Mutating a minibinder against a PAS/PAC sensor hybrid histidine kinase

A methionine on one of the target's helices lay in the middle of the binding site, with nonpolar neighbours close by and charged residues around the rim. The target was a sequence from a PAS/PAC sensor hybrid histidine kinase of Fimbriimonas ginsengisoli, possibly a single domain, and the binder was a helical protein of 77 residues. All structures were computed, and every verdict on binding is a prediction from the modelled interface, not a measurement.

Target sequence: MKVLVCHRNKAVLHMARINAEKHGVEVTVAKNGNEVLMLGRISRPDVIVLGNDLEKPSTDETVKMLKAEPTLRGVEVVITKGLLPDLFGTKKRFPFPWNKSAIS

Starting binder: PSRFKKLYKNFKALYKEFLEVFGDDDDEDVKDDKELIERLLKILKNHINEDDDEEIFEESEDAYDYIREKIEKKRRQ

Co-folded model of the target and the binder:
Amino acid sequence: MKVLVCHRNKAVLHMARINAEKHGVEVTVAKNGNEVLMLGRISRPDVIVLGNDLEKPSTDETVKMLKAEPTLRGVEVVITKGLLPDLFGTKKRFPFPWNKSAIS
Amino acid sequence: PSRFKKLYKNFKALYKEFLEVFGDDDDEDVKDDKELIERLLKILKNHINEDDDEEIFEESEDAYDYIREKIEKKRRQ
Repeated sequence: MKVLVCHRNKAVLHMARINAEKHGVEVTVAKNGNEVLMLGRISRPDVIVLGNDLEKPSTDETVKMLKAEPTLRGVEVVITKGLLPDLFGTKKRFPFPWNKSAIS
Repeated sequence: PSRFKKLYKNFKALYKEFLEVFGDDDDEDVKDDKELIERLLKILKNHINEDDDEEIFEESEDAYDYIREKIEKKRRQ
């Protein structure tokens, strides 16, 4: 499973790397919407997780950019308010796809 | 008392140390680290009397270690 995490807070990105390593998840981090678009094309993640407070471009603008990108068709995009994205099975927000315990 | 109460107390002490070491530093990385601590203090405070959430506890311990290392690196400069 490959995840691309985008958040404006560098400390949050660091914590996402630590958590991904613990769970055997491959993670790439990005600080803004332009980076997430570029890295998404290269890494072809299964899921992109966006912080809800991105700046220049905003989270909403970033979602529009990702939806317009043909190479990212089928990639799941999730917006989170949490300290970390709920990458790894914290209960939760039904209906977040990677939070679906029905598969595990 | 819950393990979140102990962790919250430790994080409050950590925040005090962080502010002593980094003070009014305008560096963006310092601002990001400060925001991380502030978010965690709020989360941990909400868990003191109630929910034992293993994932939040583990993430909070990892964050503590991350900030501790930042403080120790700064003290060595």

That methionine, the target's Met15, initially touched the binder's Leu36, Ala63 and Tyr66. From the binder's second helix, Asp29 and Glu35 formed salt bridges with the target's Lys10 and Arg8, Asp32 hydrogen-bonded to Asn9 and the Lys10 backbone, and Leu40 rested on Leu83. From its third helix, Asp62 paired with the target's Lys22. Each round mutated the working design, meaning the best binder up to then.

Round 1 combined E55S and D62S, and the modelled interaction got weaker. The binder's Glu55 had only grazed the target, and Ser55 found no steady partner. Ser62 kept a hydrogen bond to the target's Lys22 but lacked the aspartate's salt bridge and its packing on Ile18, a plausible source of the loss. The starting binder remained the working design.

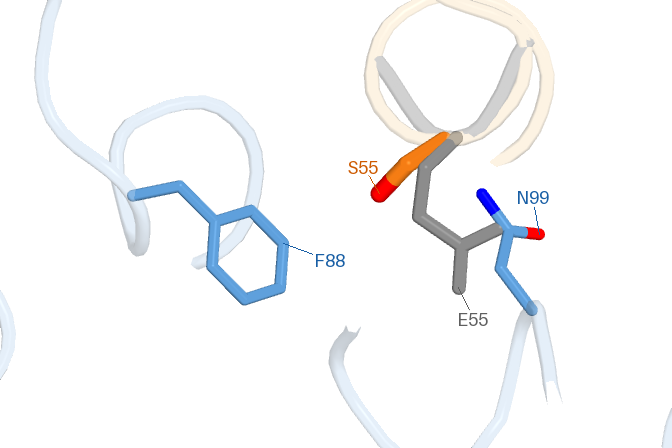
E55S near the target's Phe88 and Asn99, with the old binder laid onto the new pose and, as in every close-up, the old side chain gray, the new one orange and target residues blue. These views use one predicted model apiece and draw its polar contacts as dashes; only those that persist from model to model count as bonds in the text.

Round 2 introduced L40I, E59F and Y66R, which scored far below the working design and were dropped. No reliable pose emerged. The binder's Tyr66 had covered the target's Ala11, His14 and Met15, a largely nonpolar surface that may suit arginine poorly, though the three mutations could not be separated.

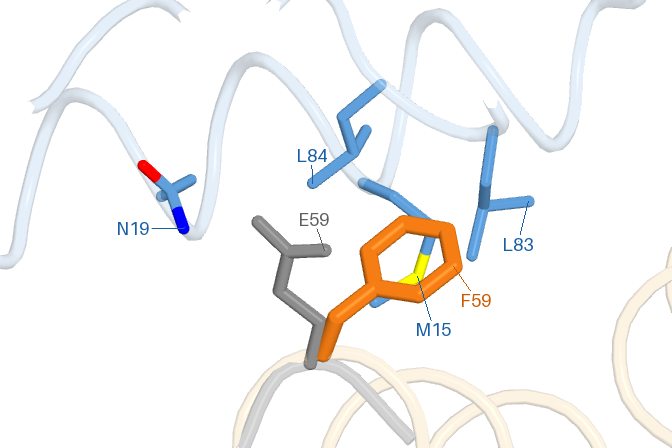
E59F beside the target's Met15, Asn19, Leu83 and Leu84, with the variant laid onto the earlier pose.

In round 3, S2T, L40I and E59Y were predicted to stabilize the complex. The binder's Glu59 had hardly reached the target's Met15 and Leu84, whereas Tyr59 packed against both. An aromatic ring suits such greasy neighbours better than a carboxylate, making this the likeliest contributor. Thr2 and Ile40 had no steady contacts, and the binder's Arg39 took over the contact with the target's Leu83. All three mutations entered the working design.

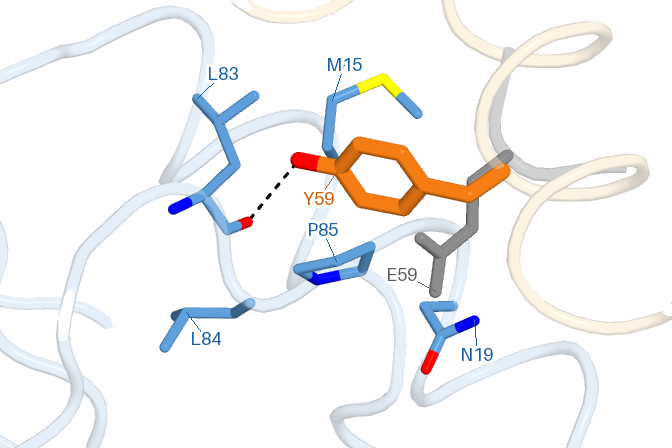
E59Y among the target's Met15, Asn19, Leu83, Leu84 and Pro85.

D32Q and L36M, in round 4, were expected to hurt badly and were not kept. The binder's Asp32 had been fitted against the target's Asn9 and Lys10 backbone, and Leu36 against Ala11 and Met15. Longer, more flexible side chains may have disturbed that fit, but the variant had no dependable pose to check.

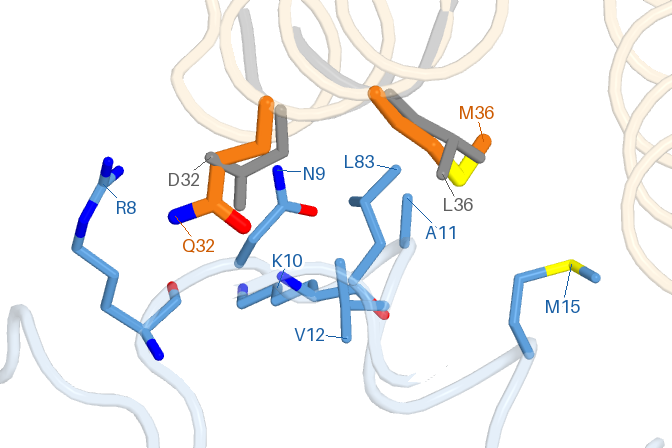
D32Q and L36M near the target's Asn9, Lys10, Ala11 and Met15, with the variant laid onto the earlier pose.

Round 5 brought E35K, E55G and Y66L, and the modelled interaction became much weaker, leaving the working design unchanged. The binder could not be placed with confidence. Its Lys35 put a positive charge where glutamate had paired with the target's Arg8, Leu66 removed the ring lying on Ala11 and His14, and Gly55 could have loosened the helix. Any of these might have mattered.

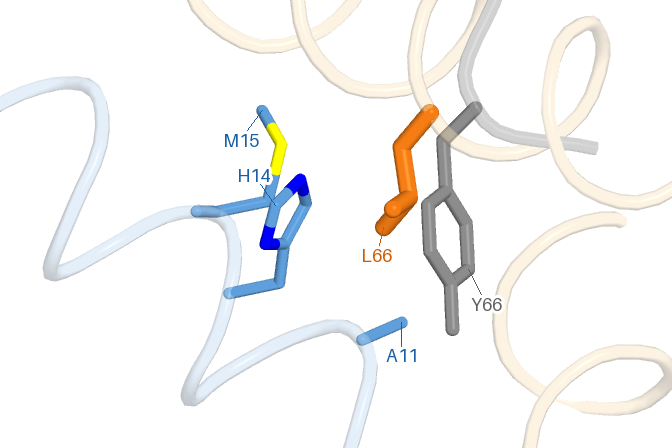
Y66L beside the target's Ala11, His14 and Met15.

With E55M and D62Q, round 6 scored far below the working design and was set aside. The binder's Met55 traded contact with the target's Arg93, and an awkward closeness to Asp86, for packing on Pro85. Ile40 and Ile43 replaced Arg39 against the target's Leu83. Meanwhile the binder's Gln62 hydrogen-bonded to Asn19 and gave up Ile18 and the Lys22 salt bridge. As in round 1, neutralizing position 62 accompanied a loss, though again position 55 had also changed.

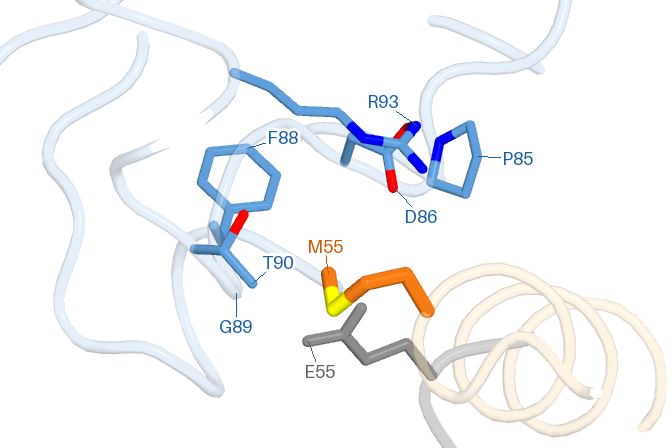
E55M near the target's Pro85, Asp86, Phe88 and Arg93.

Round 7 paired R39M with E58D and was predicted to destabilize the complex greatly, so neither was retained. The binder's Met39 lay on the target's Ala11 and Val12, where Arg39 had lain on Leu83, and the shorter Asp58 lost a faint contact with Lys22. The pose shifted, giving new contacts with the target's His14 and Leu83 but pulling the binder's Asp29 off Lys10 and Asp32 off Asn9. The new contacts apparently did not repay those polar anchors.

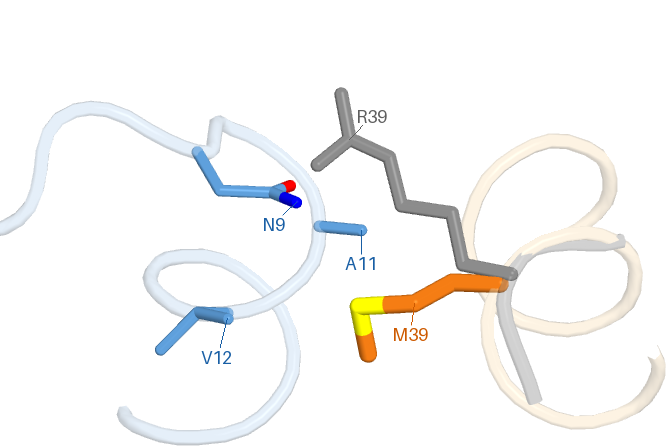
R39M beside the target's Asn9, Ala11 and Val12, with the old binder laid onto the new pose.

The modelled interaction was also much weaker after E35L and E55R in round 8, and both were discarded. In a displaced pose, the binder's Arg55 reached the target's Phe88, Pro95 and Phe96. Leu35, unable to form the glutamate's salt bridge with the target's Arg8, only brushed Asn9. That missing charge pair was one reasonable explanation.

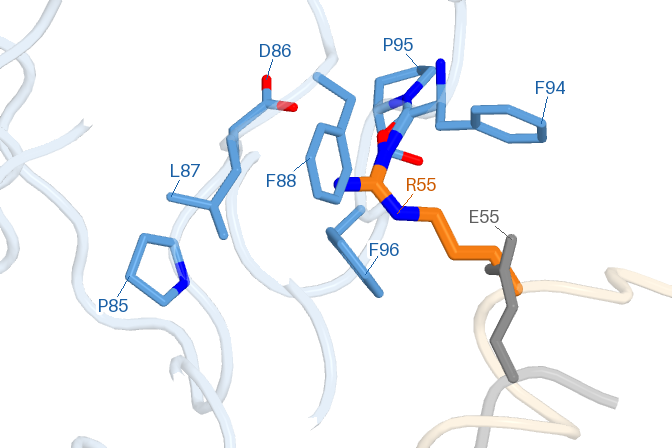
E55R near the target's Asp86, Phe88, Pro95 and Phe96.

Round 9 tested D33P and E58I, which were expected to hurt severely and went no further. The binder's Asp33 and Glu58 had only skimmed the target's Ala11 and Lys22, so lost contacts hardly explained the result, and the new pose was uncertain. Proline lacks a backbone amide hydrogen and may have distorted the second helix beside Asp32.

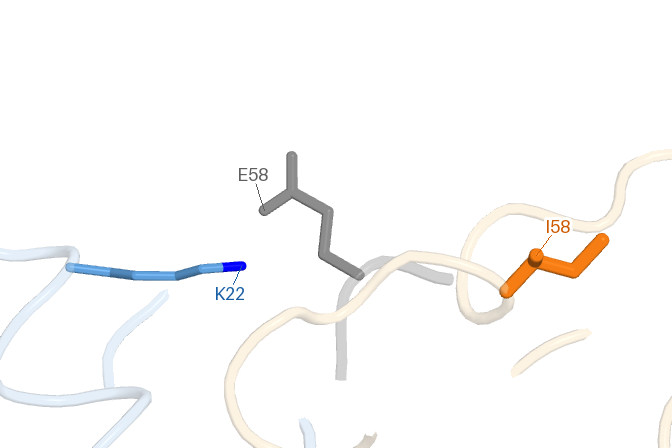
E58I beside the target's Lys22, with the variant laid onto the earlier pose.

R39Y, I43P and E55G together scored below the working design in round 10 and did not replace it. The binder's Tyr39 spread over the target's Ala11, Val12 and Leu83, while Pro43 and Gly55, both poor helix formers, made no lasting contact. The pose slid much as in round 7. The binder's Asp32 left Asn9 and took the target's Lys10 from Asp29, and Asp33 and Leu36 met His14. Both nonpolar or aromatic replacements at position 39 had thus coincided with losing the hold on Asn9.

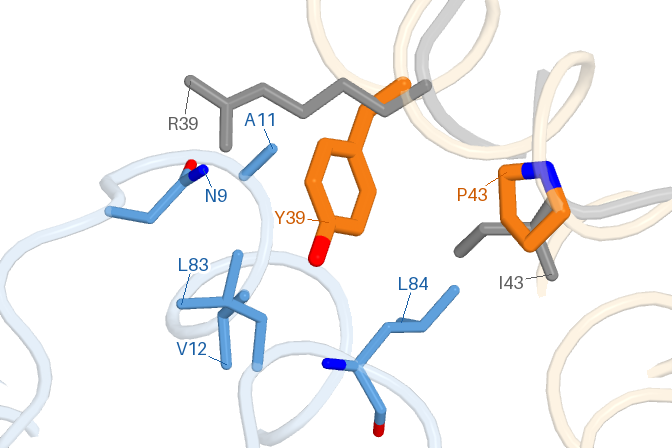
R39Y and I43P near the target's Ala11, Val12, Leu83 and Leu84, with the old binder laid onto the new pose.

Round 11 applied I43M and E55S, and the modelled interaction got stronger. The binder's Met43 reached the target's Leu83, which the shorter Ile43 had not steadily done. Ser55 lost the packing on Arg93 and just grazed Pro85, but removed a negative charge from beside the target's Asp86. The binder's Glu58 also gained a salt bridge with Lys22. Both mutations were carried forward. E55S had been part of a loss in round 1, so its companions or the surrounding sequence evidently mattered.

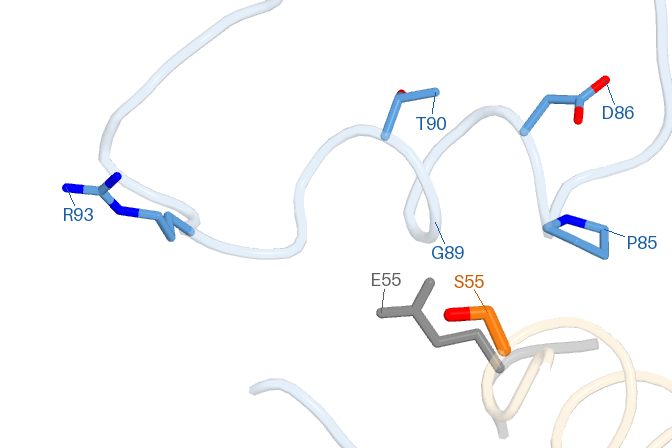
E55S near the target's Pro85, Asp86 and Arg93.

In round 12, L36F and R39E were expected to help. The binder's Phe36 kept the leucine's contacts with the target's Ala11 and Met15 and added Val12 and Leu83, suggesting room for a broad ring. Glu39 still lay against Leu83, now joined by Ile40. It gave up the arginine's salt bridge with the target's Asp53 but also ended its like-charge approach to Arg8. The binder's Glu35 lost its hydrogen bond to Asn9 and its unfavourable proximity to that same aspartate, and Asp62 left Ile18. The pair joined the working design.

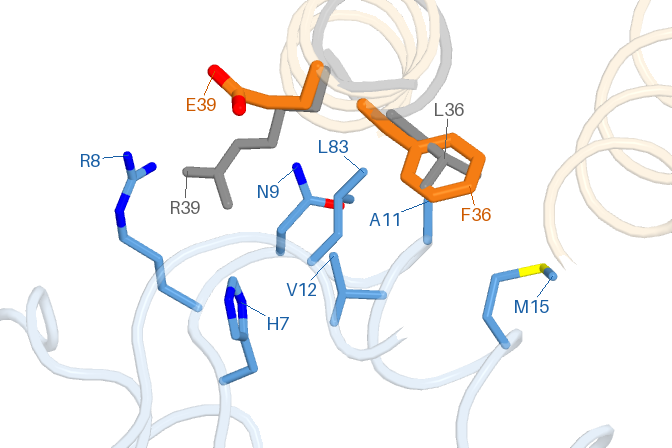
L36F and R39E among the target's Arg8, Ala11, Val12, Met15 and Leu83.

Round 13 made E35N, Y59L and D62R, was predicted to destabilize the complex markedly, and was rejected. The binder adopted a different pose. Its Leu59 still found nonpolar partners in the target's Met15, Leu83 and Leu84, though no longer Pro85. Asn35 lost the salt bridge to Arg8, and Arg62 lost the one to Lys22. Removing acids at both edges of the site probably cost the binder its orientation.

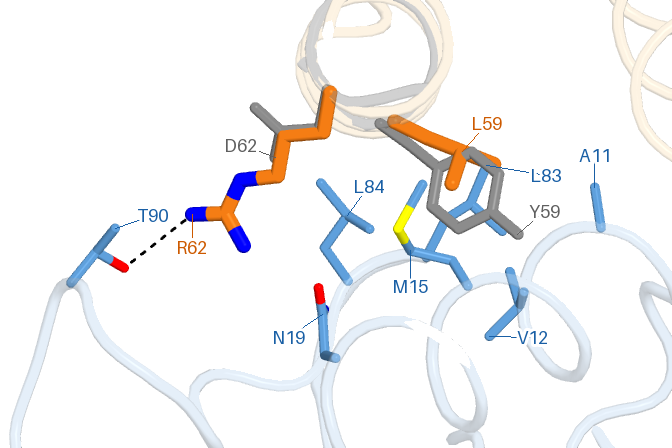
Y59L and D62R near the target's Met15, Asn19, Leu83 and Leu84, with the old binder laid onto the new pose.

D32L and E35F weakened the modelled interaction in round 14, so the working design stood. The binder's Leu32 packed on the target's Arg8 and Asn9 and kept the backbone hydrogen bond to Asn9, but lost the bond to the Lys10 backbone. Phe35 scarcely touched Asn9 and could not pair with Arg8. Further away, the binder's Asp62 gained contact with Met15, while Met43 left Leu83 and Ser55 lost a hydrogen bond it had by then formed with Asp86. This polar edge seemed to prefer acids to hydrophobic bulk.

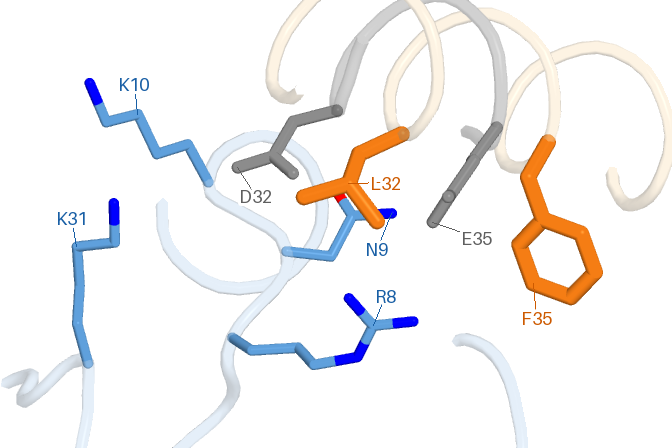
D32L and E35F beside the target's Arg8, Asn9 and Lys10.

For round 15 the mutations were F36A and S55I, which scored far below the working design and were left behind. The binder's Ala36 made only glancing contacts where the ring had spanned the target's Ala11, Val12, Met15 and Leu83, presumably leaving a gap. Ile55 touched the target's Asp86 but had no hydroxyl to bond with it, and the binder's Tyr59 came off Leu84.

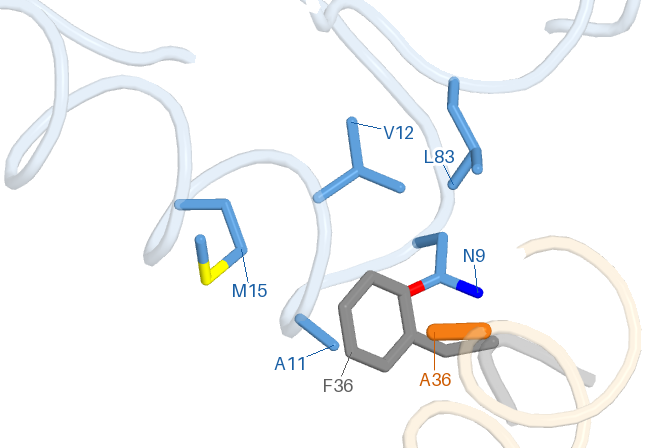
F36A among the target's Ala11, Val12, Met15 and Leu83.

Round 16 combined E35W, F36V and S55R; these were expected to hurt greatly and were not adopted. No trustworthy pose was obtained. Chemically, the binder had lost its acid facing the target's Arg8, its ring over the nonpolar centre and its small hydroxyl beside Asp86, and the effects could not be disentangled.

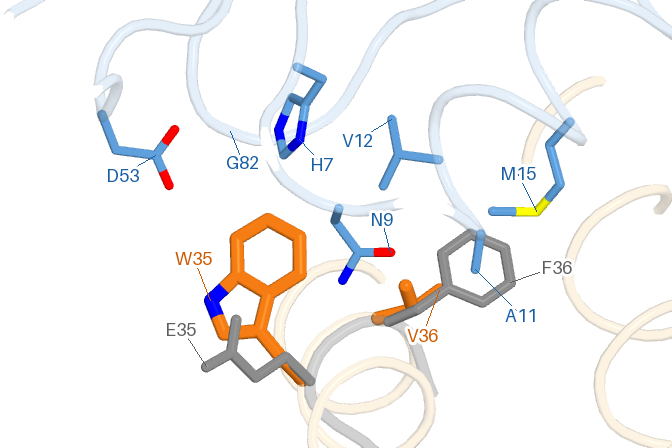
F36V and E35W near the target's Asn9, Ala11, Val12 and Met15.

After E58R, D62E and A63Q in round 17, the modelled interaction was far weaker and the working design was retained. The pose was unresolved, so explanations were tentative. The binder's Arg58 could have repelled the target's Lys22, its former salt-bridge partner, and Gln63 could have crowded Met15 where alanine had fitted. Glu62 preserved the charge but lengthened the side chain.

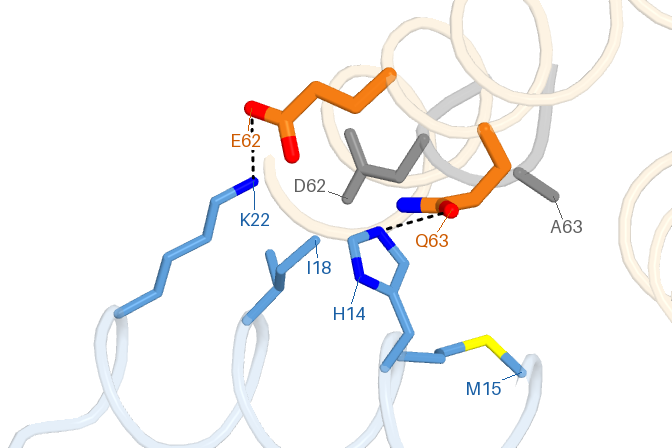
D62E and A63Q beside the target's His14, Met15, Ile18 and Lys22.

Round 18 introduced F36T, I40R and D53Y, which were predicted to destabilize the complex severely and were dropped. The model gave no convincing placement. The binder's Thr36 and Arg40 brought polar groups to positions that had packed on the target's Leu83. Tyr53 removed the binder's loop aspartate, which had formed salt bridges with the target's Lys91 and Arg93. Each change was a plausible liability.

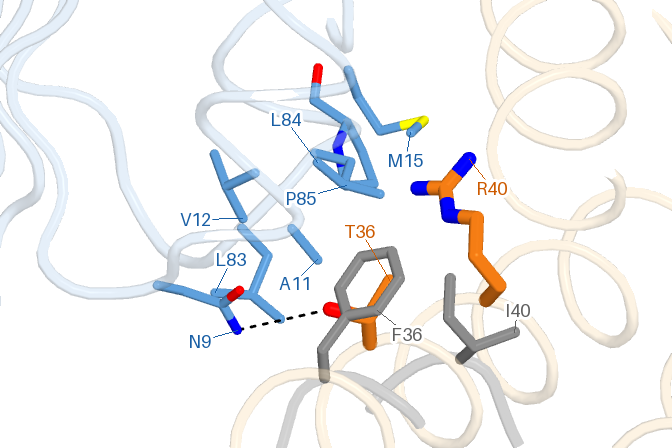
F36T and I40R near the target's Ala11, Val12, Met15 and Leu83.

The best design overall came from round 12 and carried S2T, L36F, R39E, L40I, I43M, E55S and E59Y. Its predicted binding was far stronger than the starting binder's, and its interface was modelled with confidence.

Final binder: PTRFKKLYKNFKALYKEFLEVFGDDDDEDVKDDKEFIEEILKMLKNHINEDDDESIFEYSEDAYDYIREKIEKKRRQ

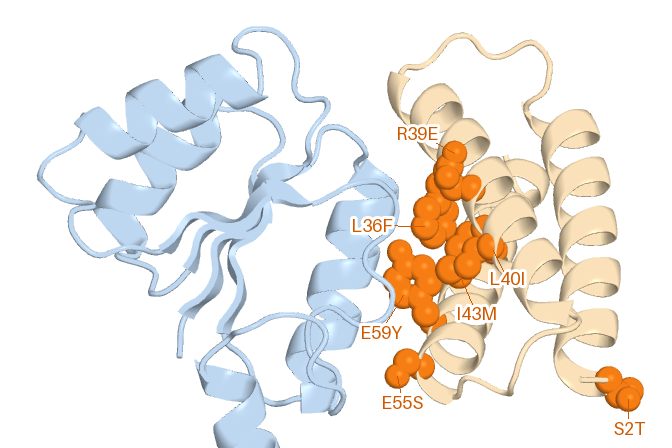
The whole final complex, with the target pale blue, the binder pale orange and side chains that differ from the start as orange spheres.

Although no mutation was tested alone, the predictions favored a well-filled nonpolar centre. That meant aromatic rings at binder positions 36 and 59, covering the target's Ala11, Val12, Met15 and the loop from Leu83 to Pro85. The binder's Ile40, Met43 and Ile56 added packing on that loop, a small Ala63 sat against Met15, and Tyr66 lay on Ala11 and His14.

Around the centre, the predictions favored binder acids: Asp29 for the target's Lys10, Asp32 for Asn9 and the Lys10 backbone, Glu35 for Arg8, Glu58 and Asp62 for Lys22, and Asp53 for Lys91 and Arg93. The binder's Glu39 fitted beside the target's Leu83, and a small, neutral Ser55 suited Asp86. The modelled outcomes argued against neutralizing or reversing the acids, shrinking the ring at 36, replacing Tyr66, putting proline or glycine in the contact helices, and adding packing at the expense of the polar contacts along the rim.